# Designing a minibinder for a Pyrodictium PadR protein

The surface covered by this binder spans helices and neighbouring strands, mixing aromatic side chains with charged ones. It belongs to a transcription regulator PadR N-terminal domain-containing protein from Pyrodictium. The binder is a helical protein of 65 residues.

Target sequence: MVLSVEKAVDKLLRDLRVGLYSIVVLDLLVRRGSLYGYAIRRYLEEAAPGIAPSESTIYDVLKRLEKLGLLESYWARGPAGTMRKYYRTRPGVEEVLYKLVMQLRQLLGNIICDVGGRDNENG

Starting binder: NMTEKEAKDFYIEMLFNPDEGMTEETVKKAEEAIEELKKSDSEDAKEAVEGLSLAVAVYKEFNSQ

Predicted structure:
């Protein structure tokens, strides 16, 4: 059975999705500080329109990162005075993120991805 | 009548909703969810019970005056 190109890409991205969103969520929290669920969802929807994860996927990512000791969470009042669950990175996450991204760049560095042409060369 | 899945989904929805307070209807649903989740020993269920119980307590504080 042969999958269409679009379906094959979608299936492969699905297999990578938790790992990829883990990286994105860690980077977000390093840059923005402590955020609660709705705020995290908004940033992800803005950063990746059309491929933003579901609430349950974001929840699973946050739980996994907390279990790994990379995030911590606490309850505090949100902007409207309601209690919200905030997440923030624990110390050392920047180094973990840097090493992970560097290793991924090495792994992906020679993959052929310029199908469809190149930008104009000026040197 | 609420399943464990429905109770967990309600909790997750609460975590990700815009800044809104609870209503009388959502408090009743939260109390049903708490009762269902207390039947489970999972870490997810325990977290959900804690969070929902806090949300209900805040609602009752504002609406008991």
């Amino acid at each position: 059975m042969v999958l269409s190109v679009e379906k094959a890409v979608d299936k492969l991205l699905r297999d990578l999705r938790v790992g990829l969103y883990s990286i994105v969520v860690l980077d977000l929290l390093v840059r923005r500080g402590s955020l609660y669920g709705y705020a995290i969802r908004r940033y992800l929807e803005e950063a990746a329109p059309g491929i933003a994860p579901s609430e349950s996927t974001i929840y699973d990512v946050l739980k996994r990162l907390e279990k790994l000791g990379l995030l911590e969470s606490y309850w505090a009042r949100g902007p409207a005075g309601t209690m919200r669950k905030y997440y923030r990175t624990r110390p050392g996450v920047e180094e973990v993120l840097y090493k992970l991204v560097m290793q991924l760049r090495q792994l992906l560095g020679n993959i052929i991805c310029d199908v469809g042409g190149r930008d104009n060369e000026n040197g | 009548n609420m399943t464990e899945k429905e109770a967990k989904d309600f909790y997750i929805e609460m975590l990700f909703n815009p800044d809104e307070g609870m209503t009388e209807e959502t408090v009743k649903k939260a109390e049903e969810a708490i009762e269902e989740l207390k039947k489970s020993d999972s870490e997810d269920a325990k977290e959900a019970v804690e969070g929902l119980s806090l949300a209900v307590a805040v609602y009752k504080e504002f609406n008991s005056q």

However plausible they seem, all structures and binding effects described here are computed, not measured. Each variant is made from and compared with the template, the best design so far, and its mutations carry forward only if it does better.

1. F16Y alters a ring in the binder's first helix that touches target Gly37, Arg41, Glu55, Ile58 and Tyr59; E20L alters a loop residue with no lasting contact. If the binder is edited this way, it is predicted to bind less strongly. Tyr16 reaches target Leu62, but binder Leu15 loses its backbone hydrogen bond to target Tyr38, and binder Asn17 and Asp19 lose bonds to target Arg84. The added hydroxyl may shift the adjoining loop, although E20L could also contribute.

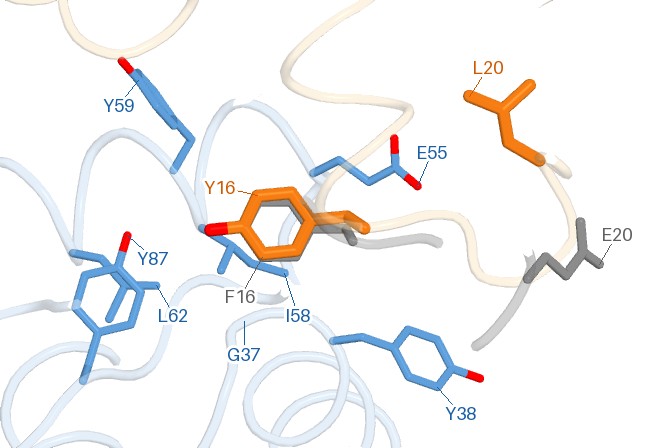
F16Y and E20L with target Tyr38, Tyr59 and Leu62, showing old side chains in gray, new ones in orange and target residues in blue. Only one of the repeated predictions is pictured each time, with dashes for its possible hydrogen bonds; the text goes by what most predictions agree on, which may be fewer bonds.

2. A55M, V58A and F62Y lie in the binder's third helix, where Val58 grazes target Met83 and the other two make no steady contact. If the binder undergoes these mutations, its complex is expected to form more readily, and this variant becomes the template. Met55 rests on target Trp75, Ala58 on target Met83, and Tyr62 on target Ala80 and Gly81. Broader nonpolar packing probably helps, though no single mutation can be credited.

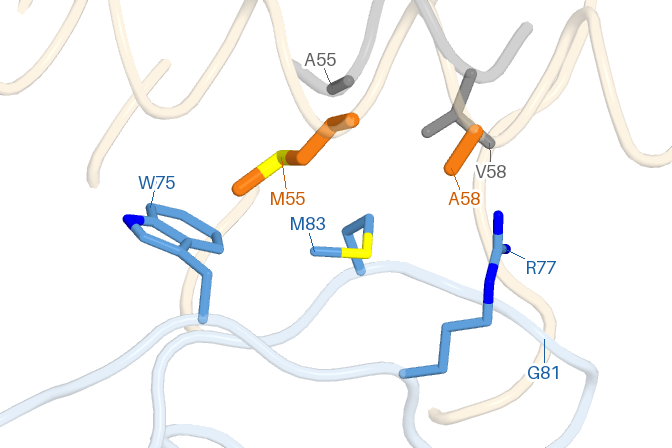
V58A and A55M with target Trp75 and Met83.

3. F16Y changes the ring lying against the target's helices, and M55L changes a contact with target Trp75. Were the binder to take on both, the predicted result would be a loss of binding strength. Leu55 touches target Trp75 and Met83, while Tyr16 leaves target Arg41 and Tyr59. Since the leucine still packs, a poorer seat for the ring seems the likelier cause.

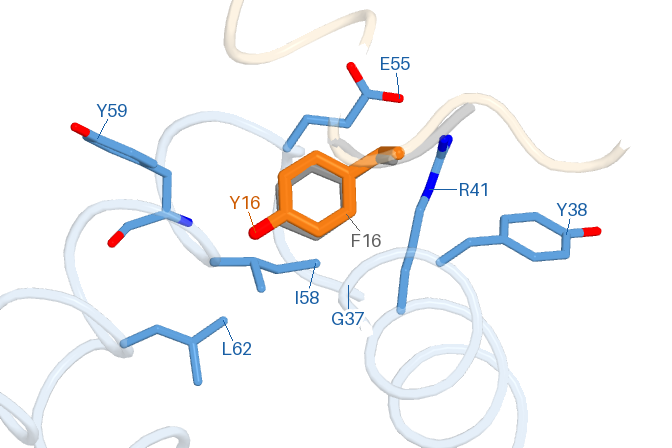
F16Y with target Arg41, Glu55 and Tyr59.

4. F16Y alters the same ring alongside N17M, at a loop residue whose backbone bonds to target Arg84. When it comes to this pair, modelled binding stays about where it was. Tyr16 hydrogen-bonds to the backbone of target Tyr59, and Met17 keeps its backbone bond while leaning on target Thr82 and Arg84. These additions may offset a cost of the tyrosine.

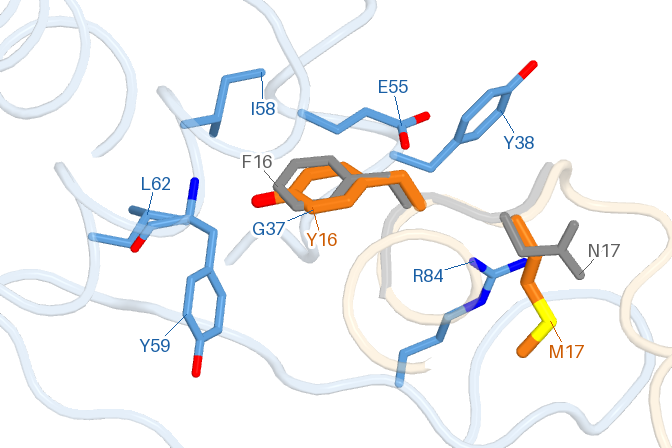
F16Y and N17M with target Tyr59 and Arg84.

5. Y11L replaces a ring touching target Tyr59 and Trp75, I12L a contact with target Glu55 and Tyr59, and E20V a residue brushing target Arg84. If these mutations are made, predicted binding is far poorer. Leu11 scarcely reaches target Tyr59, Leu12 meets target Ser56 and Tyr59, and Val20 has no steady partner. Leucine may be too short to span the two target rings, though the three effects cannot be separated.

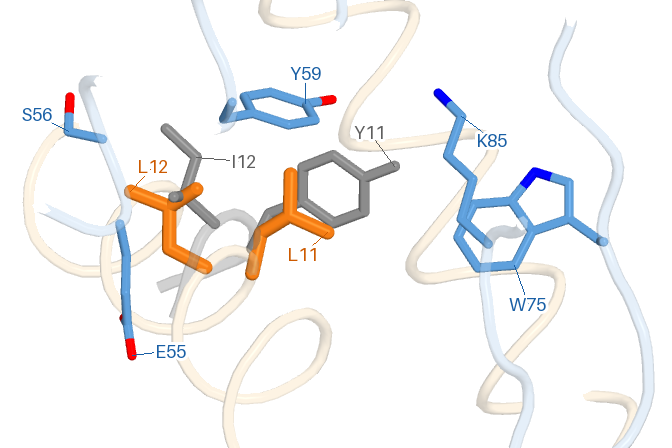
I12L and Y11L with target Ser56, Tyr59 and Trp75.

6. N17A trims a residue whose backbone bonds to target Arg84, E31K changes a noncontacting position in the second helix, and A58F enlarges a contact with target Met83. Edited this way, the binder is predicted to bind about as strongly. Ala17 retains the bond, as suits a main-chain interaction, and Lys31 remains uninvolved. Phe58 adds target Arg77 to its contacts, with no evident net benefit.

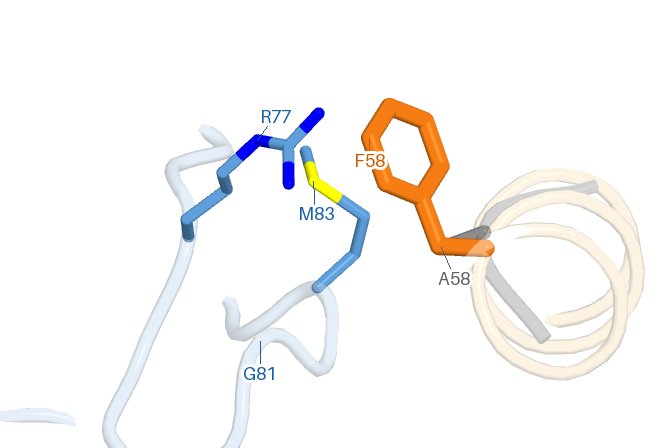
A58F with target Arg77, Gly81 and Met83.

7. Y11K, L15F and N17Q come together. Binder Tyr11 and Leu15 both touch target Tyr59 and Trp75, Leu15 also meets target Lys85, and Asn17 bonds to target Arg84. If the binder undergoes these changes, the complex is expected to form less readily. Lys11 hydrogen-bonds to target Tyr59, Phe15 extends to target Gly37, Leu62 and Tyr87, and Gln17 keeps the backbone bond. However, both helix positions leave target Trp75, and binder Glu47 loses its hydrogen bond to target Tyr59, which may outweigh the gains.

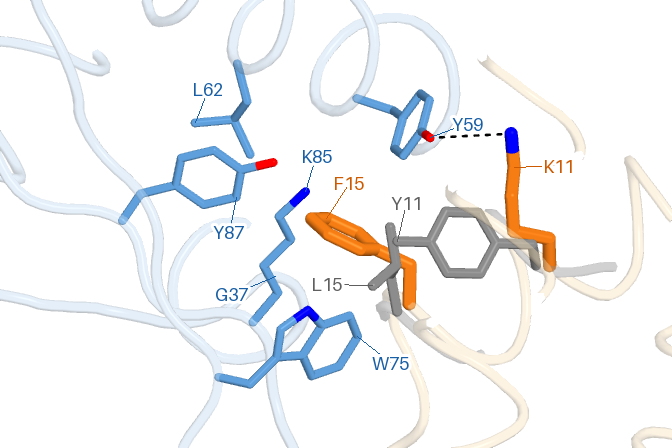
L15F and Y11K with target Tyr59, Trp75 and Tyr87.

8. F16Y, facing the target's helices, is joined by D19E and E61N. Binder Asp19 hydrogen-bonds to target Tyr36 and forms a salt bridge with target Arg84, while Glu61 pairs with target Arg77. Were the binder to take on all three, the computed result would be weaker binding. Tyr16 keeps most of its neighbours, but Glu19 has no lasting contact and Asn61 only skims target Arg77. Losing both charge pairs plausibly contributes.

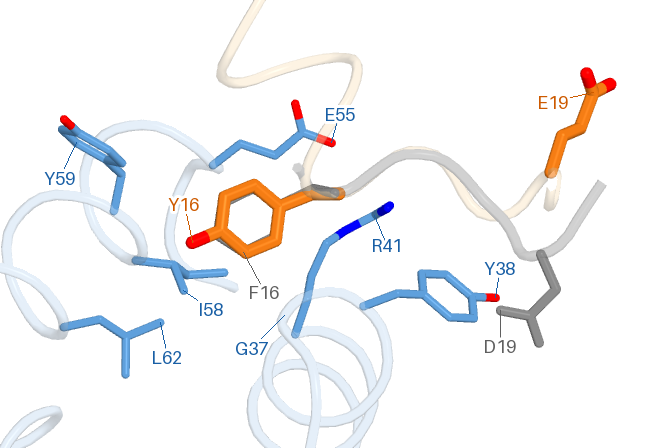
F16Y and D19E with target Tyr38, Arg41 and Tyr59.

9. L15G removes a side chain lying against target Tyr59, Trp75 and Lys85; G51V adds one where glycine just reaches target Trp75. When it comes to these mutations, predicted binding gets much worse. The binder cannot be placed reliably, so its new contacts are unknown. A cavity at one position and crowding at the other are both possible.

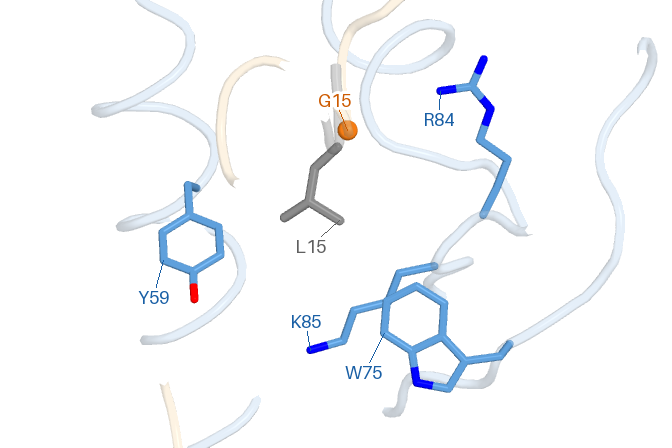
L15G with target Tyr59, Trp75 and Lys85.

10. G51H and L54W enlarge residues beside target Trp75, while A58G removes the methyl group touching target Met83. If these mutations are made, binding is expected to be far poorer. His51 and Trp54 both contact target Trp75, but binder Tyr11 and Leu15 lose it, and Gly58 has no steady partner. The added bulk may push the first helix away from that ring.

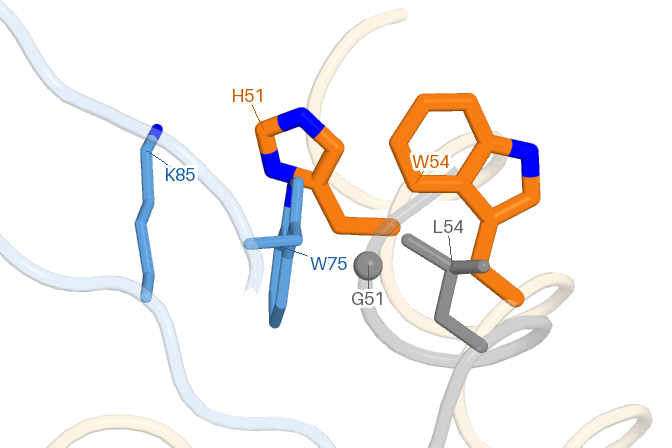
L54W and G51H with target Trp75 and Lys85.

11. P18G, L54K and Y62F change residues that lie against target Tyr38, Trp75 and the Ala80–Gly81 pair, respectively. If the binder is so edited, it is predicted to bind about as strongly. Gly18 preserves the backbone bond to target Arg84, Lys54 still rests on target Trp75, and Phe62 only brushes target Ala80. Lysine's hydrocarbon stem probably substitutes for leucine. The contacts do not explain why other losses, including binder Asp19's salt bridge, are tolerated.

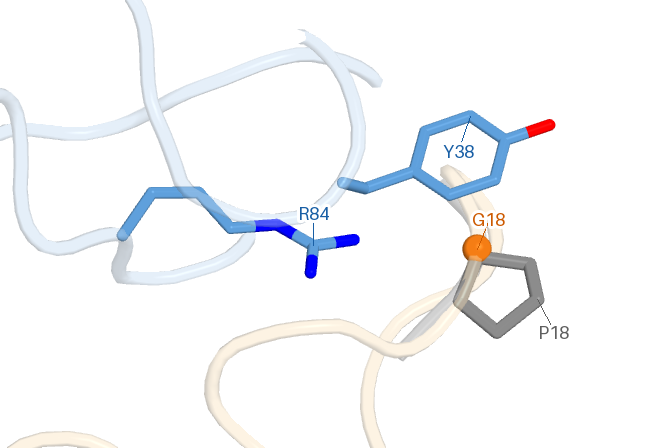
P18G with target Tyr38 and Arg84.

12. D19E lengthens the acid bonded to target Tyr36 and Arg84, while L54F and A58I enlarge the residues on target Trp75 and Met83. Were the binder to take these on, the predicted result would be a large loss of binding. Glu19 makes only a backbone bond to target Arg84. Phe54 and Ile58 keep their partners, but binder Tyr11 and Leu15 leave target Trp75, and Glu61 parts from target Arg77. The resemblance to variant 10 suggests that a ring at binder position 54 displaces its neighbours.

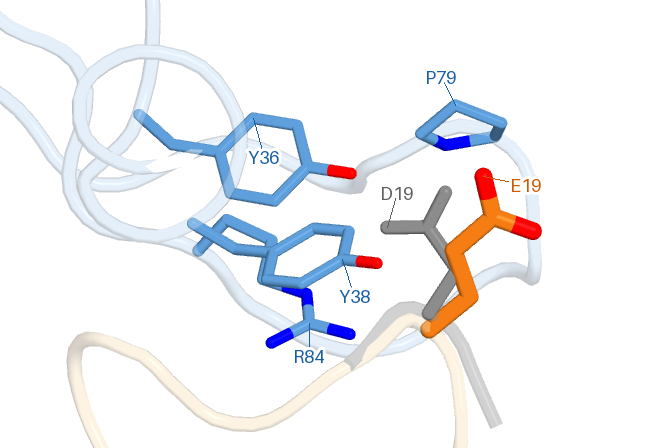
D19E with target Tyr36, Pro79 and Arg84.

13. F16H puts a smaller, polar ring against target Ile58 and Tyr59; E47L removes an acid that hydrogen-bonds to target Tyr59 and pairs with target Lys63 and Lys85. When it comes to this combination, modelled binding gets much worse. No dependable arrangement of the complex emerges. Reduced nonpolar packing, unpaired target lysines, or both could be responsible.

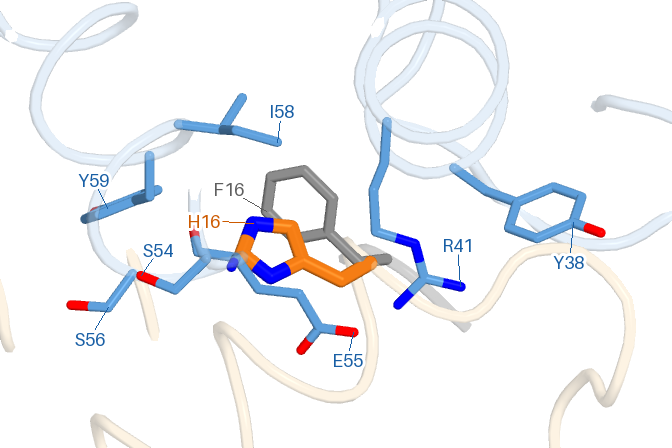
F16H, with the variant laid onto the earlier design's pose, beside target Glu55, Ile58 and Tyr59.

14. G51V replaces the glycine grazing target Trp75, and Y62W enlarges the ring on target Ala80 and Gly81. If both are made, binding is expected to be far poorer. Again the binder cannot be positioned with confidence. Every variant that enlarges binder Gly51 has fared badly, suggesting little room there, although none changes it alone.

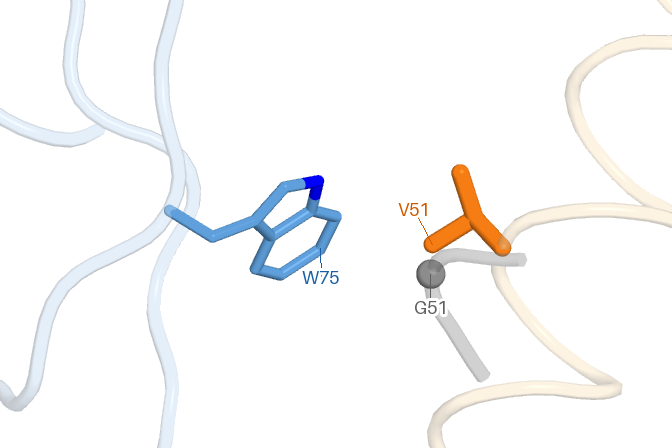
G51V with target Trp75.

15. D19E alters the partner of target Tyr36 and Arg84, and M55Q makes a contact with target Trp75 more polar. Edited this way, the binder is predicted to bind about as strongly. Glu19 again makes only a backbone bond to target Arg84, while Gln55 stays on target Trp75 and hydrogen-bonds to the backbone of target Met83. That bond may compensate, or D19E may cost little by itself.

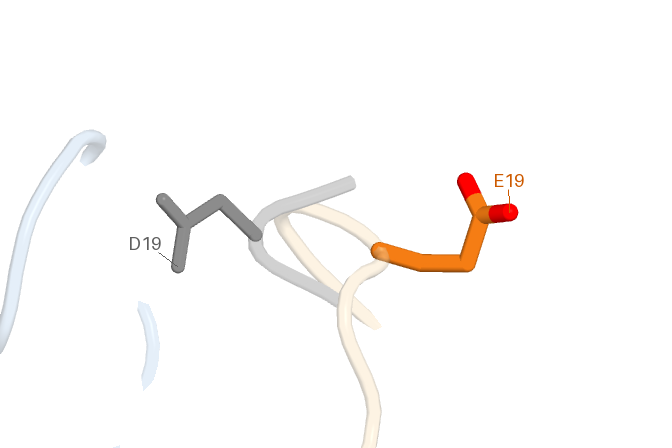
D19E, with the old binder laid onto the new pose.

16. G21P replaces a loop glycine that skims target Thr82 and Arg84; E47D shortens the acid bonded to target Tyr59, Lys63 and Lys85. If the binder undergoes both, its complex is expected to form more readily, and this variant becomes the template. Asp47 retains target Tyr59 and Lys85. Pro21 makes no lasting contact, but the binder's Met14 backbone and Asn17 gain hydrogen bonds to target Arg84. Proline may stiffen the loop in a useful shape, though neither mutation is tested alone.

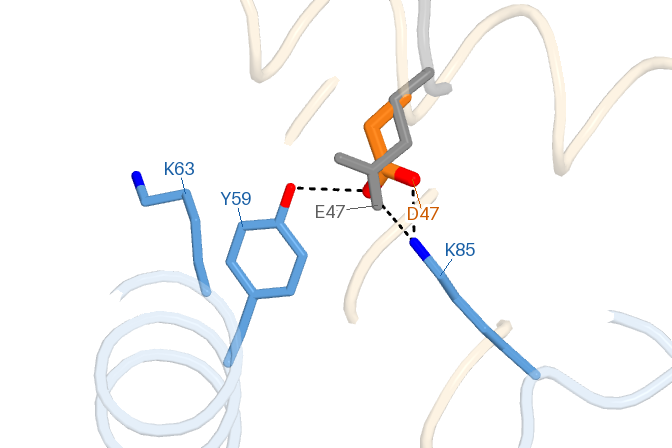
E47D with target Tyr59, Lys63 and Lys85.

The best design overall is variant 16, carrying G21P, E47D, A55M, V58A and F62Y. It is predicted to bind far better than the starting binder, and its interface is modelled with confidence.

Final binder: NMTEKEAKDFYIEMLFNPDEPMTEETVKKAEEAIEELKKSDSEDAKDAVEGLSLMVAAYKEYNSQ

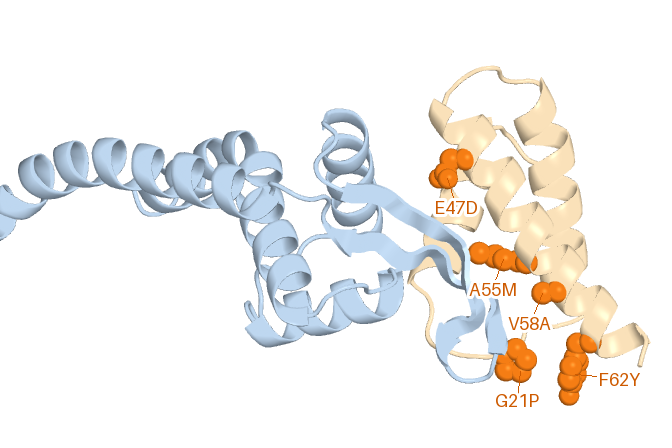
The whole final complex, with the target pale blue, the binder pale orange and side chains that differ from the start as orange spheres.

For this target, the predictions favor an aromatic and aliphatic core: binder Tyr11 and Leu15 spanning target Tyr59 and Trp75, with Ile12 and Phe16 against target Glu55 and Tyr59. On the binder's third helix, they favor nonaromatic chains at 54 and 55 over target Trp75, and alanine suffices at 58 against target Met83.

Around this core, they favor acids facing the target's basic residues: binder Asp19, Asp44, Asp47 and Glu61 pair with target Arg84, Lys63, Lys85 and Arg77, respectively. Binder positions 17 and 18 hold target Arg84 through their backbones and can tolerate other side chains, while Pro21 may steady their loop.

Because mutations are always tested in groups, the cautions are inferences. The predictions argue against enlarging binder Gly51, placing a ring at 54, removing the acid at 47, replacing Tyr11 or Leu15, or making Phe16 more polar.